The site on this DUF6894 family protein from Methylobacterium posed a mixed chemical problem. Strands and a helix presented aromatic and aliphatic side chains, bordered by exposed backbone and by charges of both signs, so a binder had to cover nonpolar surface without stranding polar groups. Every structure and binding outcome described here was computed, not measured.

Target sequence: MPRYFFHFRDDHGSLGHVDTVLPDSGAARLAAIKMMGKVLSGEAEKMTLSEMWHLEVVDGAEAPVFALQIHSTSTGRNRRLAN

Starting nanobody (VHH): QVQLVESGGGLVQPGGSLRLSCAASGSTDNIYRIGWYRQAPGEQRESVASMNSRGRTDYADSVKGRFTISRDNAKNTVALQMNSLKPEDTAVYYCHALVFENPDLVEYWGQGTQVTVSS

In silico complex, binder last:
Amino acid sequence: MPRYFFHFRDDHGSLGHVDTVLPDSGAARLAAIKMMGKVLSGEAEKMTLSEMWHLEVVDGAEAPVFALQIHSTSTGRNRRLAN
Amino acid sequence: QVQLVESGGGLVQPGGSLRLSCAASGSTDNIYRIGWYRQAPGEQRESVASMNSRGRTDYADSVKGRFTISRDNAKNTVALQMNSLKPEDTAVYYCHALVFENPDLVEYWGQGTQVTVSS
């Protein structure tokens, strides 16, 4: 089974990383989405919020498998649609 | 797996100080966030103070300037220094951690320690 590497960041830098063996890239994507959901739930109660979270999944060859970005905006700044 | 054990609770007069400690044991290398929640009788549990893996702190407005969270990575302990205590700080204080456990993010709670601020 392939090994996948999960890199978690916010707008201030790396917050952690893990790696594990999973059956395929579909399993890795599901794990990434579940991890991000729990991170956001834990952040919901904090008074200081990051403006961006990023989770990147790569395989053993460092090839991209999946990426997820969450942006938050709490002011009247103009918002862009794109990464 | 992670285990969290609190200590340092007790009875103190208004204006006094207490220092809570949380010892984390087990697979502690991947703690994403660790800190303190509190719950008073009849109230919802609320976040008090926490620290992420980079050391960035977060405090509830009601405790800013009075409480300080700190972490000793060598001892795997997280401490809450509570100064200028008020009766409204009376609650059970819980250590709480979010931990990366492949491929999941798992929540852990301590059993809680009572803090009572009263004359």

Residues were numbered sequentially along each chain, not by an antibody scheme. Each round mutated the parent, the best design up to that point, and was compared with it.

In round 1, the R33Q variant was predicted to lose affinity. In the parent, R33 of CDR1 formed a salt bridge with target E43 and lay against target K46. The variant had no reliable pose. Glutamine is shorter and neutral, so loss of the charge pairing was a likely cause.

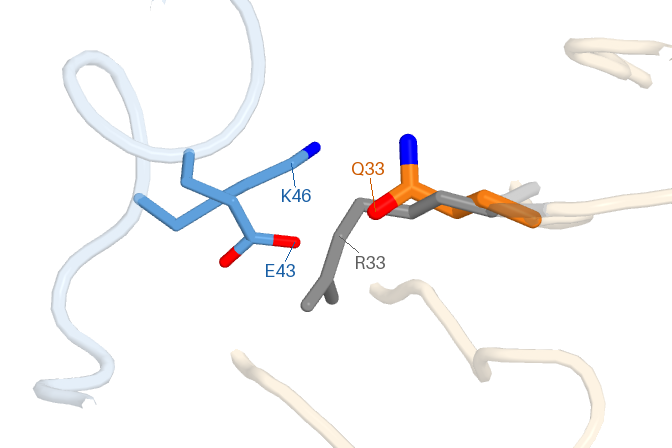
R33Q near target E43 and K46, with the old side chain gray, the new one orange and target residues blue. In every panel, a dashed line is a polar contact in that particular model; some don't hold up in repeat predictions, and the text doesn't count them.

In round 2, predicted binding after Y59F/F100T/L105Y was far worse than the parent's, and no dependable pose emerged. In CDR3, F100 had rested on target F8, G16, V18 and M35, and L105 on target K38 and V39, while Y59 of CDR2 only grazed target M47. A small, polar threonine probably covered the nonpolar patch poorly, although its effect was not isolated.

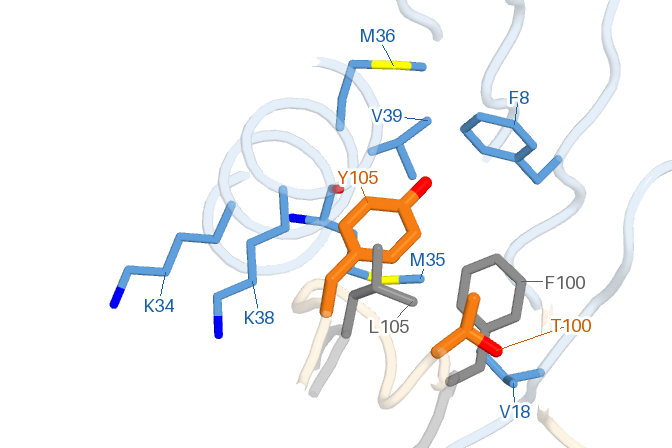
L105Y and F100T laid onto the parent's pose, near target F8, V18, M35, K38 and V39.

In round 3, the N30K variant was expected to bind about as well as the parent. N30 of CDR1 had brushed target H17 and V18, and lysine found no stable partner. Binder D61 gained contact with target M47, while framework Y37 and S47 lost hydrogen bonds to the target. Position 30 appeared peripheral, and the mutation was not kept.

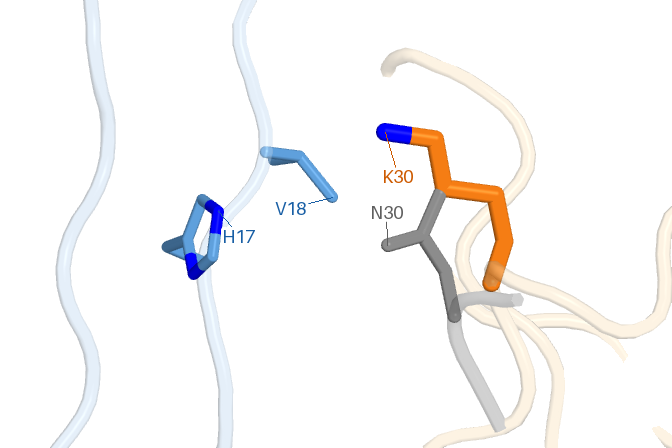
N30K beside target H17 and V18.

In round 4, the S53V variant was predicted to retain the parent's affinity. S53 of CDR2 had hydrogen-bonded to the backbone of target L15, whereas valine packed against that residue, and binder Y32 lost contact with target V39. Nonpolar contact may have offset the missing hydrogen bond. The parent was unchanged.

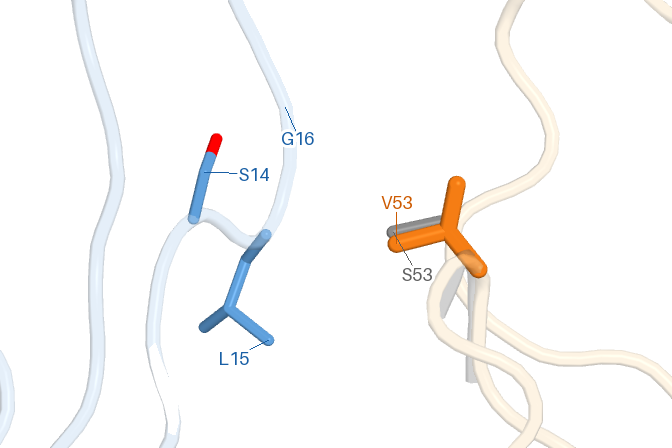
S53V beside target S14, L15 and G16.

In round 5, modelled binding after F100T/P103M/L105E was far worse, with no trustworthy pose. These mutations removed the F100 ring, replaced a CDR3 proline that had lain on target T20 and A31, and put a charge where leucine had met target K38 and V39. F100T was shared with round 2, which strengthened the suspicion against it without proving it.

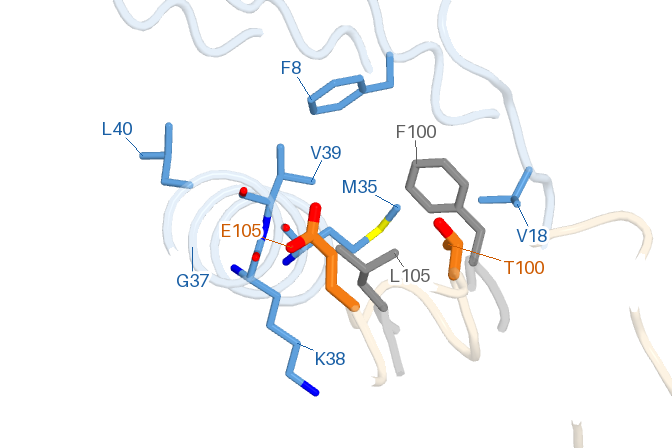
L105E and F100T laid onto the parent's pose, near target F8, V18, M35, K38 and V39.

In round 6, the Y32F variant was expected to bind more tightly, and it became the parent. Y32 of CDR1 had touched target L15 and V39 and hydrogen-bonded to target E43. In a shifted pose, phenylalanine also reached target F8, G16, H17 and V18. Binder N52 and R56 gained hydrogen bonds to the target backbone, while binder Y37, S47 and S53 lost hydrogen bonds. Removing the hydroxyl may have let the ring settle onto the nonpolar strand surface in this background.

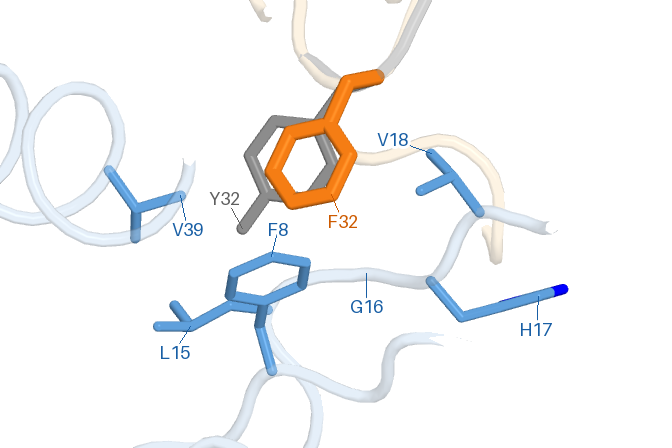
Y32F, with the old binder laid onto the new pose, near target F8, L15, V18 and V39.

In round 7, the F32I/R33F/D104R variant was predicted to lose much affinity and could not be placed reliably. It gave up both the broadly packed F32 ring and the salt bridge from R33 to target E43. It also reversed the charge of CDR3 residue D104, then only marginally touching target K34 and M35. Any of these could have contributed.

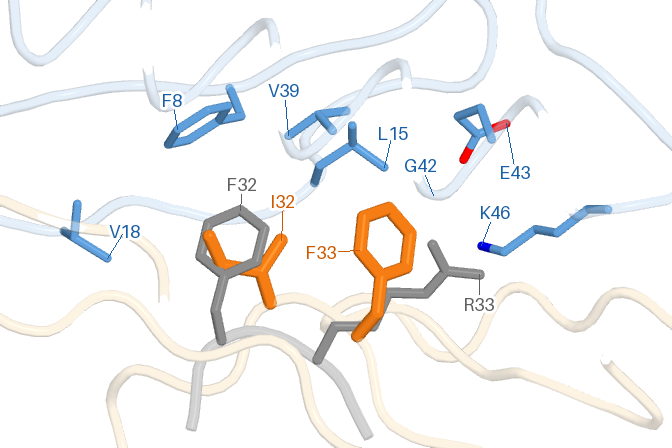
F32I and R33F near target F8, L15, V39, E43 and K46.

In round 8, computed binding after F32L/L98I/P103A was far worse, again without a credible pose. In CDR3, L98 had only skimmed target K38, and P103 target L22, A31 and M35. F32 had far more contact to lose, suggesting, though not establishing, that leucine was a poor substitute for a flat ring.

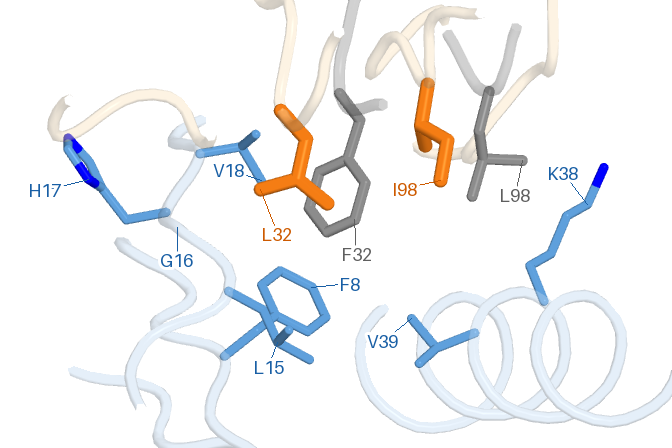
F32L and L98I near target F8, L15, V18, K38 and V39.

In round 9, the R54E/P103H/L105I variant was expected to bind more tightly, and all three mutations were carried forward. In CDR2, E54 kept the arginine's contact with target H17 and added hydrogen bonds to it and to target S14. H103 hydrogen-bonded to target T20, as binder N102 had previously done, and packed against target L22. I105 preserved contact with target M35 and K38 and added a backbone hydrogen bond to the latter, with which binder D104 also formed a salt bridge. The added polar pairing plausibly helped, but no single mutation could be credited.

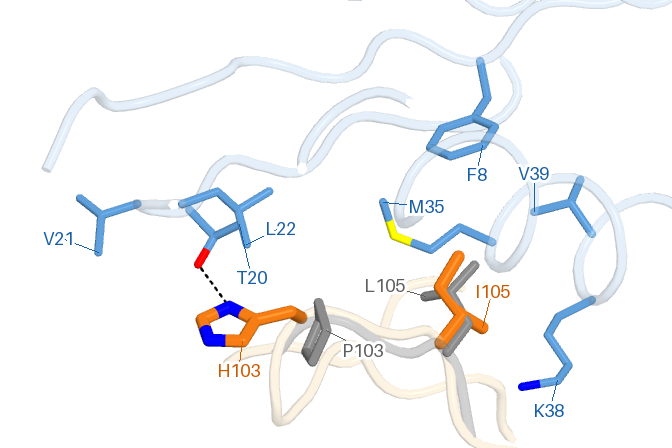
L105I and P103H near target T20, L22, M35 and K38.

In round 10, the L98R/I105V/V106T variant was predicted to lose affinity heavily. R98 gained a hydrogen bond to the backbone of target K38, while V105 still touched K38 but lost the backbone hydrogen bond and the contact with target M35. Neither residue at CDR3 position 106 engaged the target steadily. Binder F32 left target V18, and framework S47 left target E45 and K46. These scattered losses did not clearly explain so large a drop.

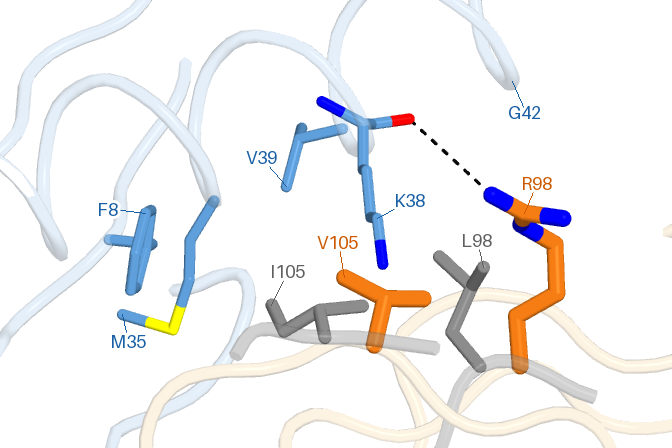
I105V and L98R near target M35, K38 and V39.

In round 11, predicted binding after L98R/H103A/I105V was better than the parent's, and this variant took its place. R98 again bonded to the backbone of target K38, and V105 retained contact with both target M35 and K38. A103 traded the histidine's contacts with target T20 and L22 for target F6. As the pose shifted, binder S53 regained its hydrogen bond to target L15, binder F32 left target F8, L15 and G16, and binder E54 approached the like-charged target D10. Because L98R/I105V also appeared in round 10, the contrast pointed to a benefit from H103A, a cost from V106T, or both.

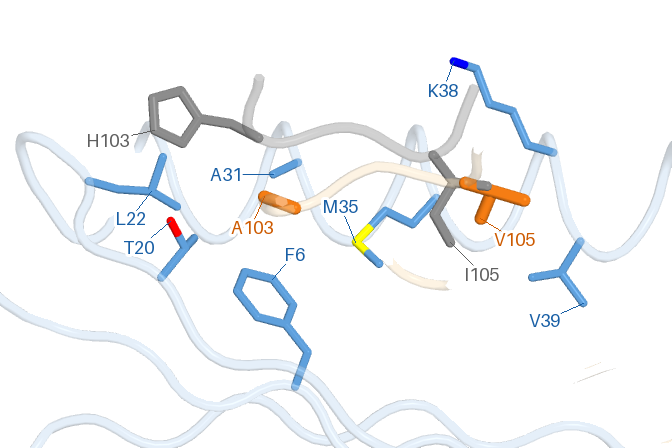
H103A and I105V near target F6, T20, L22, M35 and K38.

In round 12, the N52H/F100P/V105D variant was expected to bind far less tightly, and its pose was unresolved. N52 of CDR2 had lain against target L15, F100 against target F8, G16, V18 and V39, and V105 against target M35 and K38. As in round 5, the ring was removed and an acid placed at binder position 105, probably compromising nonpolar packing.

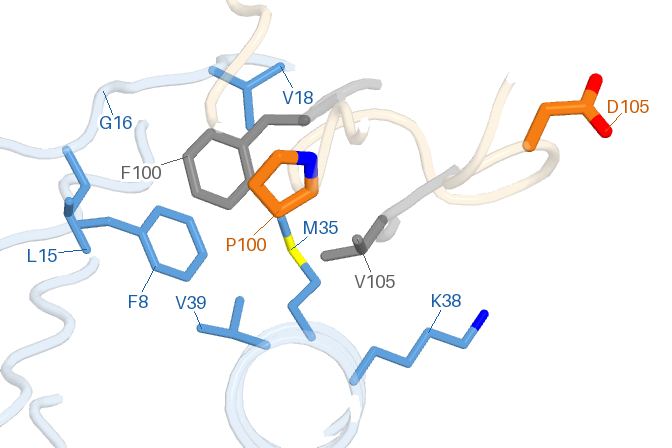
F100P and V105D laid onto the parent's pose, near target F8, V18, M35, K38 and V39.

In round 13, the F32R/S53V/A103P variant was predicted to suffer a large loss of affinity and had no convincing pose. The parent's F32, S53 and A103 had contacted target V39, the L15 backbone and F6, respectively. Valine at 53 and proline at 103 had been tolerated in earlier backgrounds, making a charged arginine beside target V39 the likeliest, though unproven, cause.

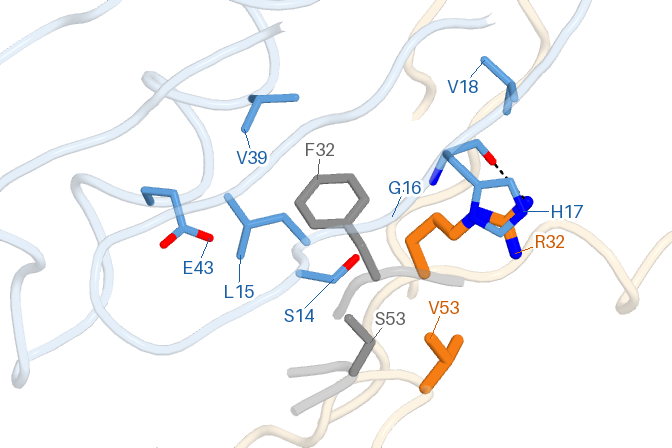
F32R and S53V near target L15, V18, V39 and E43.

In round 14, modelled binding after F32V/N52F/Y59V was far worse. In an altered pose, V32 left target V39 and only grazed target L15, H17 and V18. F52 touched target L15 as asparagine had, and V59 lost the faint contact with target M47. Binder E54 and R56 gained hydrogen bonds, but these apparently did not compensate for losing the salt bridge from R33 to target E43 and the bond from S53 to target L15.

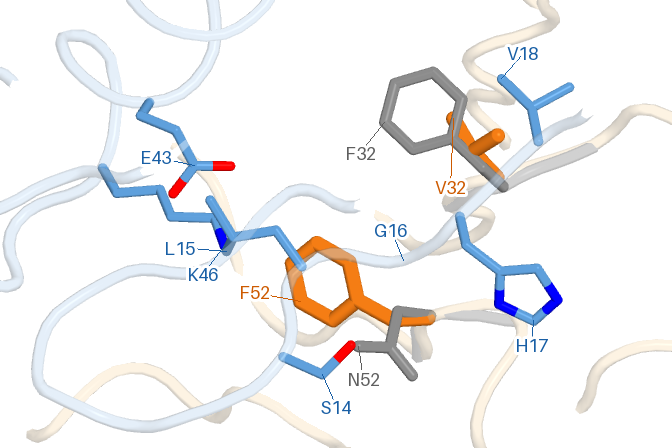
F32V and N52F, with the old binder laid onto the new pose, near target L15, H17, V18 and E43.

In round 15, the E54R/R98E/V105L variant was expected to bind much less tightly. The pose moved, and position 54 went from the target's H12–L15 stretch to S14, G16 and H17, giving up a hydrogen bond to the G13 backbone. E98 lost the bond to target K38, and L105 touched K38 but not target M35. Binder S53, R56 and D58 also lost contacts, although binder N30 and F32 gained some. The two charge reversals may have unsettled CDR2 and CDR3 together.

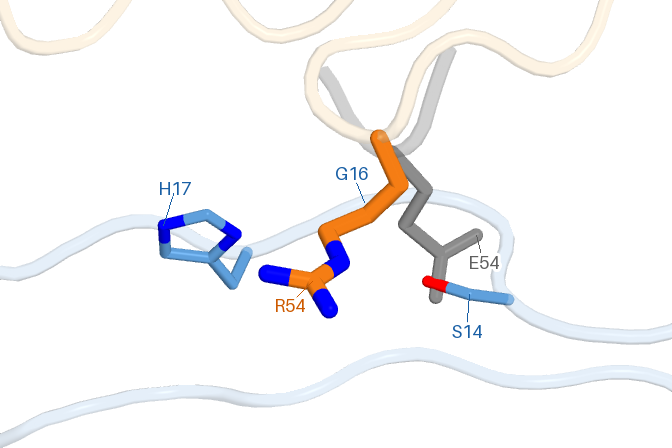
E54R, with the old binder laid onto the new pose, near target S14, G16 and H17.

In round 16, the N52A/D58Q/D104E variant was predicted to lose affinity sharply, and no reliable pose was found. D58 of CDR2 had packed against target K46 and M47 and hydrogen-bonded to the backbone of target M47 and T48. N52 had touched target L15, and D104 had paired with target K38. Lengthening both aspartates may have spoiled their geometry, but the effects were not separated.

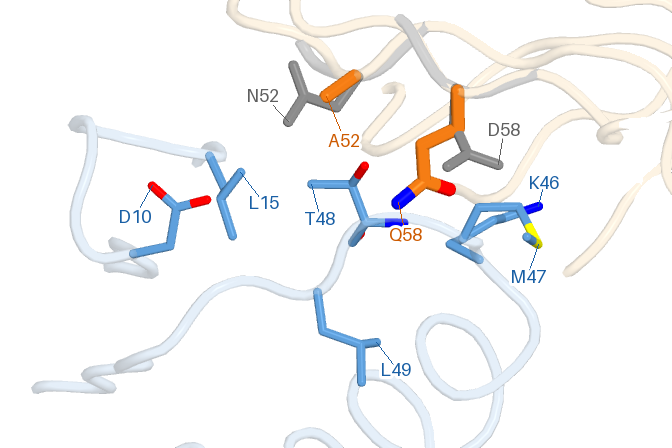
D58Q and N52A laid onto the parent's pose, near target L15, K46, M47 and T48.

In round 17, computed binding after D58E alone was far worse. Glutamate formed a salt bridge with target K46 but lost the backbone hydrogen bonds to target M47 and T48. Binder S53 and E54 also lost contacts, while binder N30 and F100 gained some. Since the charge was unchanged, aspartate's shorter reach appeared to be what suited this target loop.

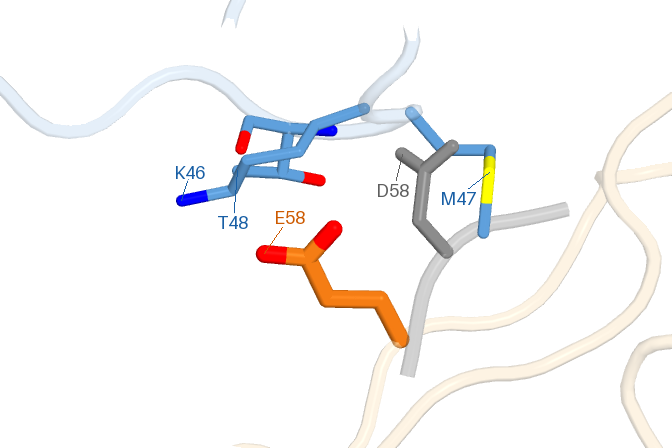
D58E beside target K46, M47 and T48.

In round 18, the F32Y/E54L/A103P variant was expected to bind about as well as the parent, which was retained. Y32 packed against target V39 as phenylalanine had, and P103 met target A31 instead of F6. L54 still covered target H12 through L15, losing the hydrogen bond to G13 but also the like-charge approach to D10. Binder R56 lost its salt bridge with target D10. These changes may have cancelled, or the advantage of F32 in round 6 may have depended on the pose.

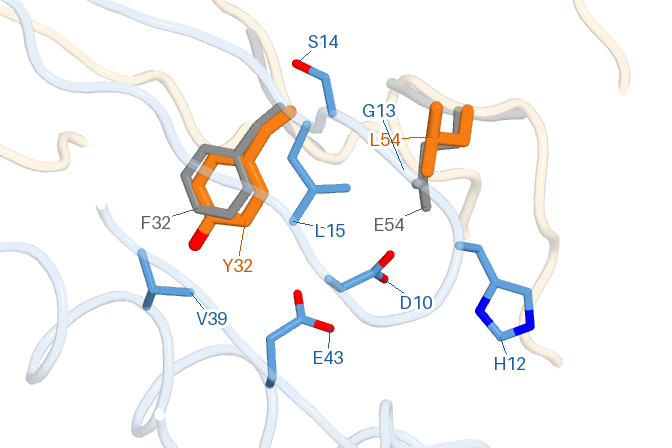
E54L and F32Y near target D10, H12, G13, S14, L15 and V39.

The best design overall came from round 11 and differed from the start by Y32F/R54E/L98R/P103A/L105V. It had a confidently modelled interface and was predicted to bind far better than the starting nanobody.

Final sequence: QVQLVESGGGLVQPGGSLRLSCAASGSTDNIFRIGWYRQAPGEQRESVASMNSEGRTDYADSVKGRFTISRDNAKNTVALQMNSLKPEDTAVYYCHARVFENADVVEYWGQGTQVTVSS

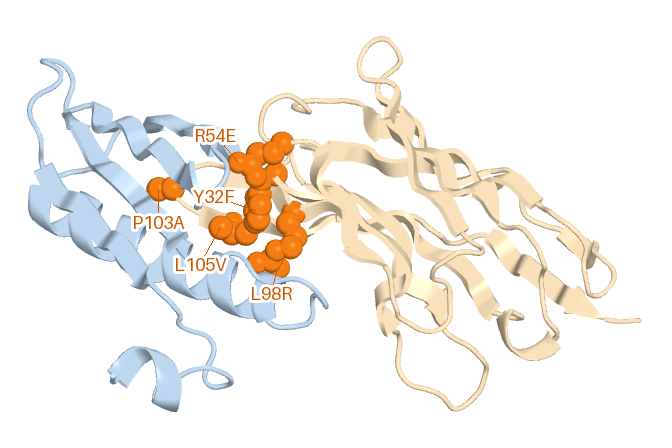
The whole final complex, with the target pale blue, the binder pale orange and side chains that differ from the start as orange spheres.

For the target's nonpolar surface, the predictions favored aromatic rings on the binder: F100 over target F8, G16, V18 and V39, and phenylalanine or, in some contexts, tyrosine at position 32 beside target V39. They also favored an aliphatic residue at 105 against target M35 and K38. Every variant lacking either ring or carrying an acid at 105 fared far worse, although each had other mutations too.

Around this core, the clearest preferences were binder R33 opposite target E43 and a short aspartate at 58 for the backbone of target M47 and T48. Neutralizing the first or lengthening the second was enough to reduce predicted binding. Less directly supported were binder D104 and R98, engaging the charge and backbone of target K38, and binder R56, pairing with target D10 and H12. Binder positions 30, 53, 54 and 103 tolerated more variety. Overall, the predictions favored preserving the rings and the closely fitted polar contacts, and avoiding the exchange of backbone hydrogen bonds at position 58 for an extra salt bridge.